The target is the ribonuclease VapC from an unclassified Nocardioides: MKLYVDTSAVVKLIADEAESEALRDYLNGFDPGRIFSSELLVTEVRRAAMRNEIEQSLATEVLESISLFEMSSPLLQHAGLLPDPTLRGLDAIHLATALRHGAEVLVCYDSRLRTAAERQGLVTTAPA

The starting binder is a nanobody, numbered sequentially along its chain: EVQLVESGGGLVQAGGSLRLSCVASGITFHRGRLAWYRQPPGNERDWVATITIIRTSYADSVKGRFTVSRDNAKNTLYLQMNSLEPEDTATYYCWDKYHDIWGQGTLVTVSS

This is the structural model for those sequences.
């Protein structure tokens, strides 16, 4: 099973939030090669670590644990053409990456992205 | 003084259980990679278990019997050891990768 994790999920791991332990337990059930995301995650996670005064070494560890796919020009075009009019630009990049690379489950805590993903046939989860 | 202190070792019958603790003092554990290693008598130090921000992992010889966990509020790393075998006899050490510090060890002896 291939899991796509977005920024809302990864930030919970590094920010030690109420859902962090449940999320870690959920992800621990999958082989490392089964968890992937977009290279967009690199910028988003490092900036979130900076804002929350979290060590960059922790952001690095989590990013190295995730398979990251580049944002090619065709992917960005497909992201811009996704049909859900409420889907914001960065979320569209996450969804397009998940779809293009065969995600079976989206791990995400943002309700708009989860709704858009479900309309595209992805199962979503927000462990808590 | 900065140190990691293991506790919970001792003598136990085969099939029994022990819970090891490792408390960091003078420093807070890094929130990332922490590990347990063990050194059987007369042998080299072997990896046992690792906990990272995203996963736990185990040596094949302990998988299914041992569980690593942590409690950040208590600054403590744990190793729950079930179904102990004589081959698990060793001095157990904890390690904080990013601070590169080791505990002094706690002896576990499993008798037949």
């Amino acid at each position: 099973m291939k899991l796509y994790v977005d920024t809302s999920a990864v930030v919970k791991l590094i920010a030690d939030e109420a859902e962090s332990e449940a999320l870690r337990d959920y992800l621990n059930g999958f082989d490392p090669g089964r968890i992937f995301s977009s290279e967009l995650l690199v910028t988003e996670v490092r900036r979130a670590a900076m804002r929350n005064e979290i060590e960059q070494s922790l952001a690095t560890e989590v990013l190295e644990s995730i398979s990251l796919f580049e944002m090619s020009s065709p992917l960005l075009q497909h992201a811009g053409l996704l049909p859900d009019p409420t889907l914001r630009g960065l979320d569209a990049i996450h969804l397009a990456t998940a779809l293009r690379h065969g995600a079976e489950v989206l791990v995400c805590y943002d309700s708009r992205l989860r709704t858009a993903a479900e309309r595209q046939g992805l199962v979503t989860t927000a462990p808590a | 003084e900065v140190q990691l202190v293991e506790s919970g070792g001792g003598l136990v019958q085969a099939g029994g259980s022990l819970r090891l603790s490792c408390v960091a003092s003078g420093i807070t554990f890094h929130r990332g990679r922490l590990a347990w290693y063990r050194q059987p008598p007369g042998n080299e130090r072997d990896w046992v278990a690792t906990i990272t921000i995203i996963r736990t992992s185990y040596a094949d010889s302990v998988k299914g019997r041992f569980t690593v966990s942590r409690d950040n509020a208590k600054n403590t790393l744990y190793l729950q050891m079930n179904s102990l075998e004589p081959e698990d006899t060793a001095t157990y050490y904890c390690w904080d990768k990013y601070h590169d510090i080791w505990g002094q060890g706690t002896l576990v002896t499993v008798s037949s």

The target site is largely helical, with nonpolar Leu13, Leu27, Leu58 and Val62 alongside polar Asn28, Glu55, Ser57 and Glu61. All structures and binding outcomes here come from computation, not measurement. Each step swaps binder residues in the running best.

What do Arg31 to Pro in CDR1 and Tyr98 to His in CDR3 do?

Prediction: The pair ranks worse. Beforehand, Arg31 hydrogen-bonds to the target's Ile14 backbone, and Tyr98 to its Glu61. The variant has no reliable pose, and neither swap can be singled out.

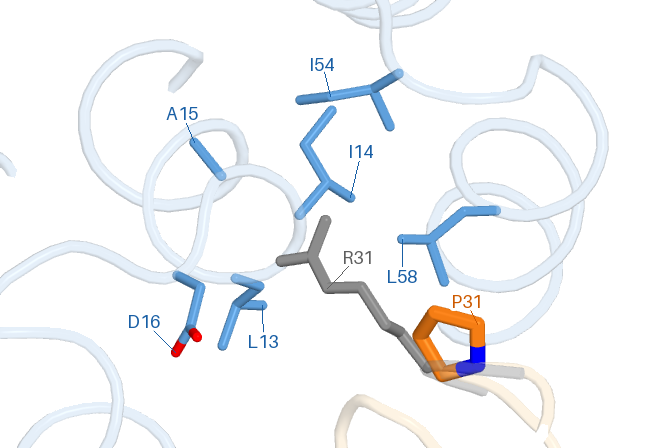
Arg31 to Pro near target Ile14 and Leu58, with the old side chain gray, the new one orange and target residues blue. The close-ups each come from a single predicted structure, whose polar contacts are dashed; the text goes by what most predictions agree on, which may be fewer bonds.

How about His30 to Gln in CDR1 with Thr56 to Ser in CDR2?

Prediction: This variant underperforms badly in silico. His30 hydrogen-bonds to target Glu55 and Ser57, and Thr56 to Asn28. Both replacements can form such bonds, but their placement is uncertain.

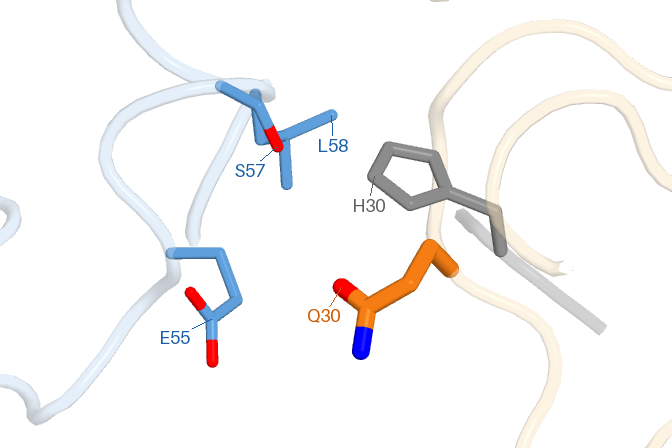
His30 to Gln near target Glu55, Ser57 and Leu58.

What follows from Ile53 to Asp and Ile54 to Gly in CDR2?

Prediction: They rank far worse. The isoleucines cover target Leu13, Leu27, Leu58 and Val62. No dependable pose emerges, but a charge and a missing side chain probably suit this greasy patch poorly.

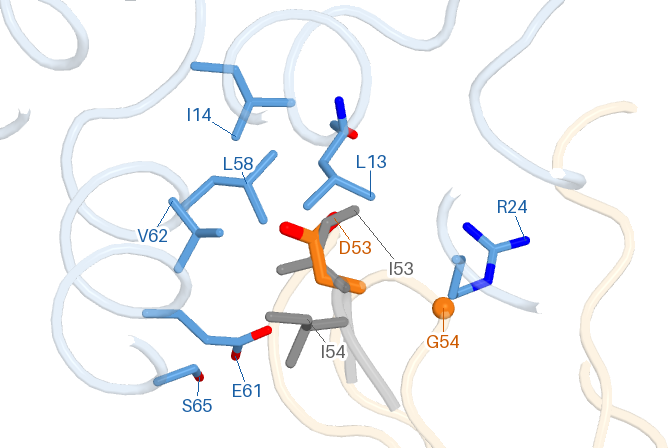
Ile53 to Asp and Ile54 to Gly, overlaid on the earlier pose near target Leu13 and Val62.

And Gly32 to Arg in CDR1 with Ile53 to Leu?

Prediction: The combination is predicted to be very damaging. Gly32 grazes target Leu58 and Glu61, while Ile53 rests against Leu58. Added bulk or altered branching could be responsible; the modelled complex is too uncertain to tell.

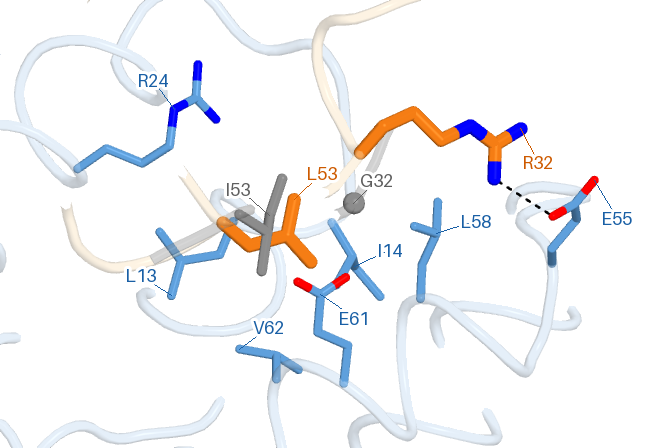
Ile53 to Leu and Gly32 to Arg near target Leu13, Leu58 and Glu61.

What comes of Phe29 to Leu and Arg33 to Thr in CDR1, plus Arg55 to Trp in CDR2?

Prediction: The trio ranks better and becomes the running best. Position 29 makes no lasting contact either way. Thr33 keeps the backbone hydrogen bond to target Glu61 and adds another through its hydroxyl. Trp55 retains arginine's contacts with target Phe30 and Pro32, bonds to the Leu27 backbone, and spreads over Asn28, Ile35 and Ser65. These gains may outweigh binder His30's lost bond to Glu55, though no swap earns individual credit.

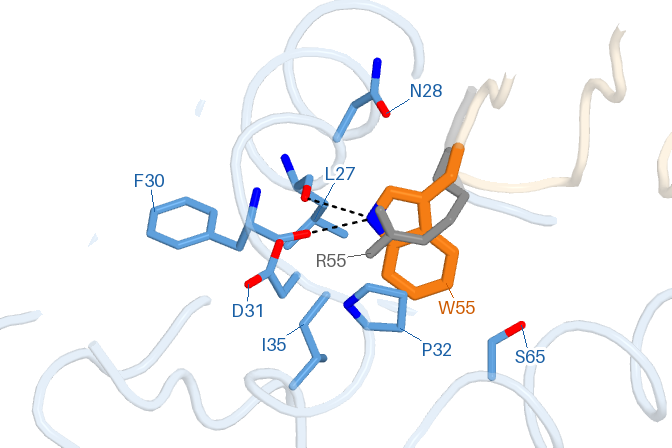
Arg55 to Trp near target Leu27, Phe30, Pro32 and Ile35.

What does Gly32 to Arg do alone?

Prediction: It ranks worse. Where glycine made only glancing contact, arginine forms salt bridges with target Glu55 and Glu61 and a hydrogen bond with Ser57. However, binder His30 loses Ser57 and Leu58, bonding to Asp16 instead. A side chain at 32 seems to displace its neighbours, at a cost the new charge pairs do not repay.

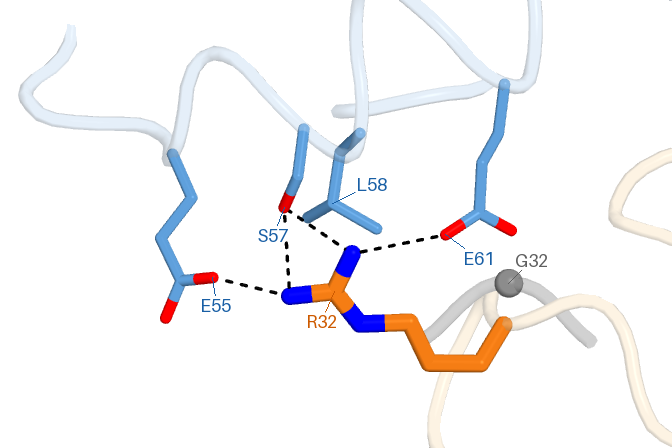
Gly32 to Arg near target Glu55, Ser57 and Glu61.

How do Thr33 to Tyr, Ile54 to Phe and Tyr98 to Trp fare?

Prediction: They underperform severely in silico. The original residues touch target Glu61, Leu13 and Ser57, respectively. Three larger side chains might crowd the interface, but there is no trustworthy pose to check.

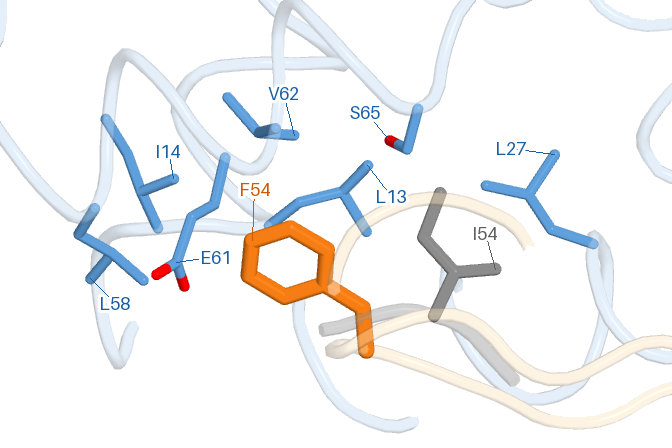
Ile54 to Phe near target Leu13 and Leu27.

What about Arg31 to Trp, Gly32 to Thr and Ile54 to Arg?

Prediction: The set ranks far worse, and its binding geometry is unresolved. It removes the side chain that bonds to target Ile14, fills the space at 32, and puts a charge where isoleucine met Leu13 and Leu27. Any of these could contribute.

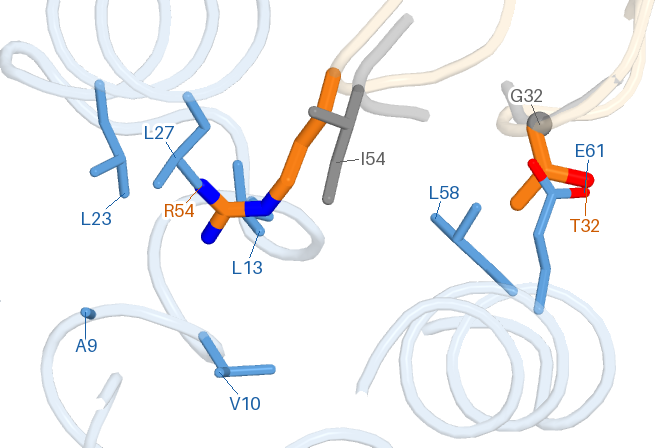
Ile54 to Arg and Gly32 to Thr, overlaid on the earlier pose near target Leu13, Leu27 and Leu58.

What happens with Gly32 to Phe and Tyr98 to Phe?

Prediction: These swaps are predicted to be highly damaging. Tyr98, lying against target Ser57, loses only its hydroxyl, while position 32 gains a whole ring beside Leu58. Crowding is plausible, although no convincing pose confirms it.

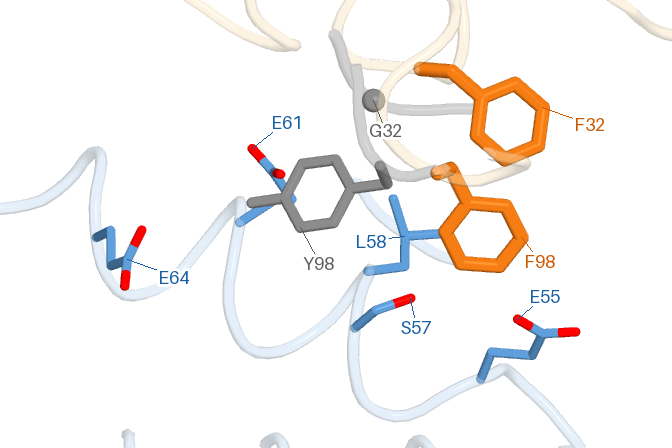
Tyr98 to Phe and Gly32 to Phe near target Ser57, Leu58 and Glu61.

Does Trp55 to Gln matter?

Prediction: The swap is predicted to be tolerated, ranking about level, so Trp55 stays. Glutamine keeps the hydrogen bonds to the target's Leu27 and Phe30 backbone and still touches Pro32, but gives up Asn28, Ile35 and Ser65. Reaching the backbone may count for more than the ring's breadth.

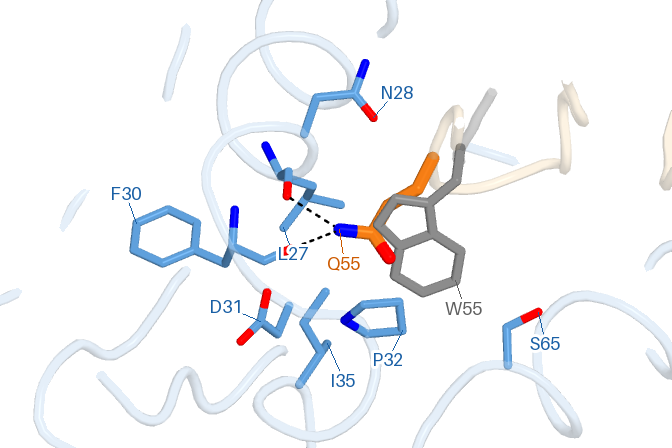
Trp55 to Gln near target Leu27, Phe30 and Pro32.

Where do Thr52 to Arg in CDR2 and Tyr98 to His lead?

Prediction: Together they outperform the running best in silico and are carried forward. Thr52 only brushed target Glu61, and Arg52 has no persistent contact. His98 lightly touches Glu55 and Ser57, where tyrosine lay against Ser57. These contacts do not explain the gain.

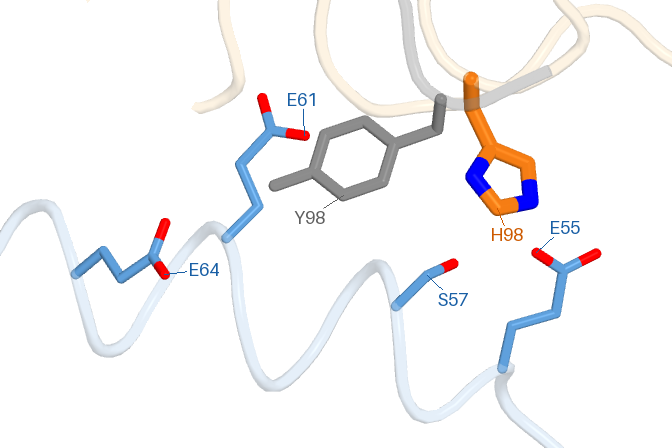
Tyr98 to His near target Glu55 and Ser57.

What is the effect of Gly32 to Leu, Ile53 to Tyr and Ile54 to Thr?

Prediction: The variant ranks far worse and cannot be placed reliably. Both isoleucines lay on target Leu13, and their more polar replacements may match that surface poorly. Leucine also adds bulk at 32.

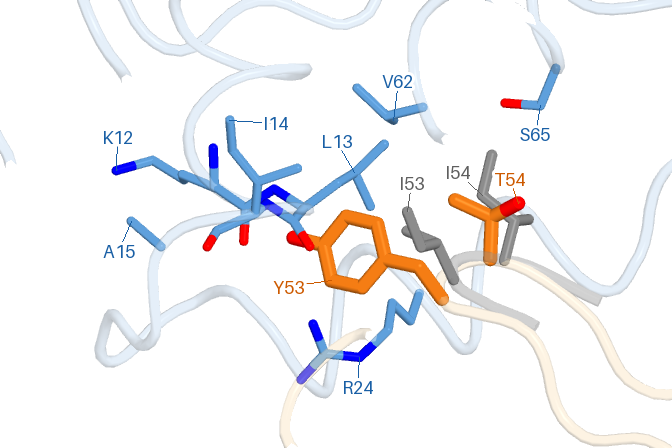
Ile53 to Tyr and Ile54 to Thr, overlaid on the earlier pose near target Leu13 and Val62.

What does Arg31 to Pro do by itself?

Prediction: It is predicted to be damaging. Proline still touches target Leu58 but cannot donate arginine's hydrogen bond to the Ile14 backbone. That loss, or proline's rigidity, is a likely cause.

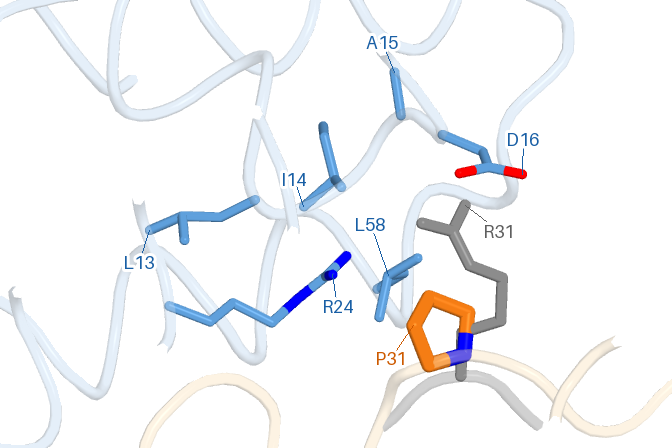
Arg31 to Pro near target Ile14 and Leu58.

How do Arg52 to Tyr, Ile53 to Met and Ile54 to Leu compare?

Prediction: They rank far worse, without a credible pose. Arg52 had no stable contact, while the isoleucines covered target Leu13, Leu27, Leu58 and Val62. Their replacements remain hydrophobic, so shape may matter too, though the swap at 52 clouds that inference.

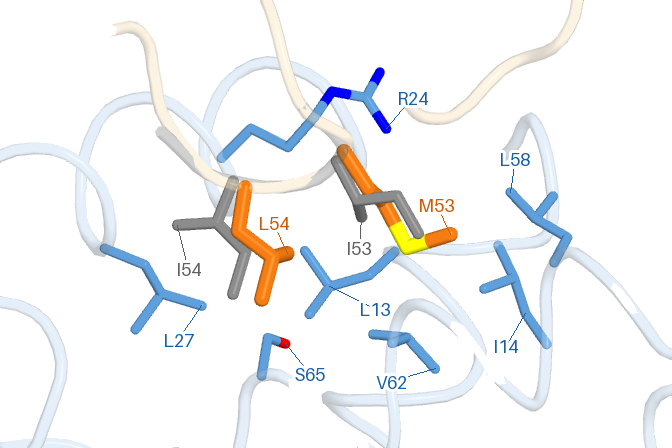
Ile53 to Met and Ile54 to Leu, overlaid on the earlier pose near target Leu13, Leu27 and Val62.

What about His30 to Phe?

Prediction: This swap is predicted to be advantageous and joins the running best. Histidine hydrogen-bonded to target Ser57 and touched Leu58. Phenylalanine lies against both, and binder His98 takes over the bond to Ser57. A nonpolar ring probably suits the leucine better.

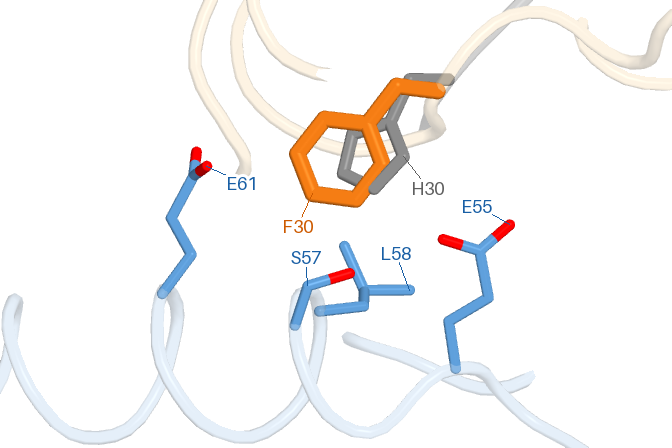
His30 to Phe near target Ser57 and Leu58.

What results from Arg31 to Pro, Leu34 to Gln in CDR1 and Arg52 to Glu?

Prediction: The set ranks worse. Pro31 touches target Ile14 and Leu58 but lacks arginine's hydrogen bond to Ile14 and salt bridge with Asp16. Position 34 stays out of contact, and position 52 gains a backbone bond to target Arg24. Binder Phe30 shifts away from Ser57 and Leu58, and Thr33 loses its backbone bond to Glu61, suggesting that CDR1 is unseated.

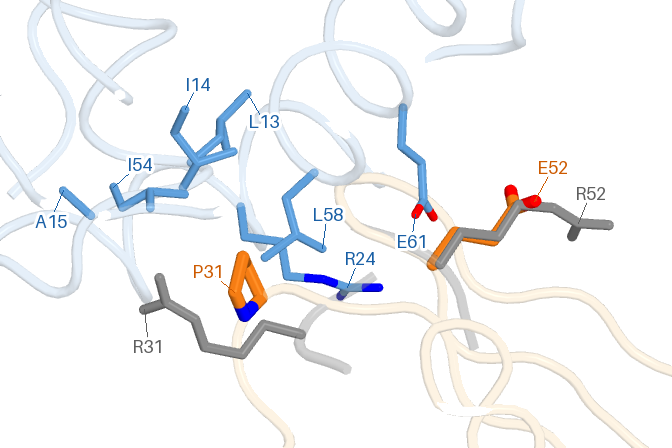
Arg31 to Pro and Arg52 to Glu near target Ile14, Arg24 and Leu58.

The overall best design carries Leu29, Phe30, Thr33, Arg52, Trp55 and His98. It ranks far better than the start, with a confidently predicted interface: EVQLVESGGGLVQAGGSLRLSCVASGITLFRGTLAWYRQPPGNERDWVATIRIIWTSYADSVKGRFTVSRDNAKNTLYLQMNSLEPEDTATYYCWDKHHDIWGQGTLVTVSS

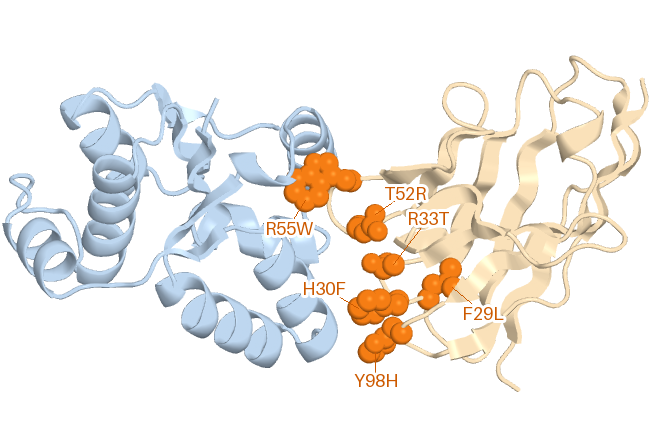
The final complex, with the target pale blue, the binder pale orange and changed side chains as orange spheres.

The predictions favor a hydrophobic centre with polar contacts around it. Binder Ile53 and Ile54 cover the target's Leu13, Leu27, Leu58 and Val62, and Phe30 adds a nonpolar ring against Leu58. Around them, Arg31 engages the target's Ile14 backbone and Asp16, Thr33 bonds to Glu61, and His98 to Glu55 and Ser57. Position 55 suits a side chain that can donate a hydrogen bond to the target's Phe30 backbone, with Trp and Gln ranking alike.

The predictions disfavor proline at 31 and a side chain at 32, even one that makes salt bridges. Every variant replacing either isoleucine also ranks far worse, though always with more than one swap, so both are best kept.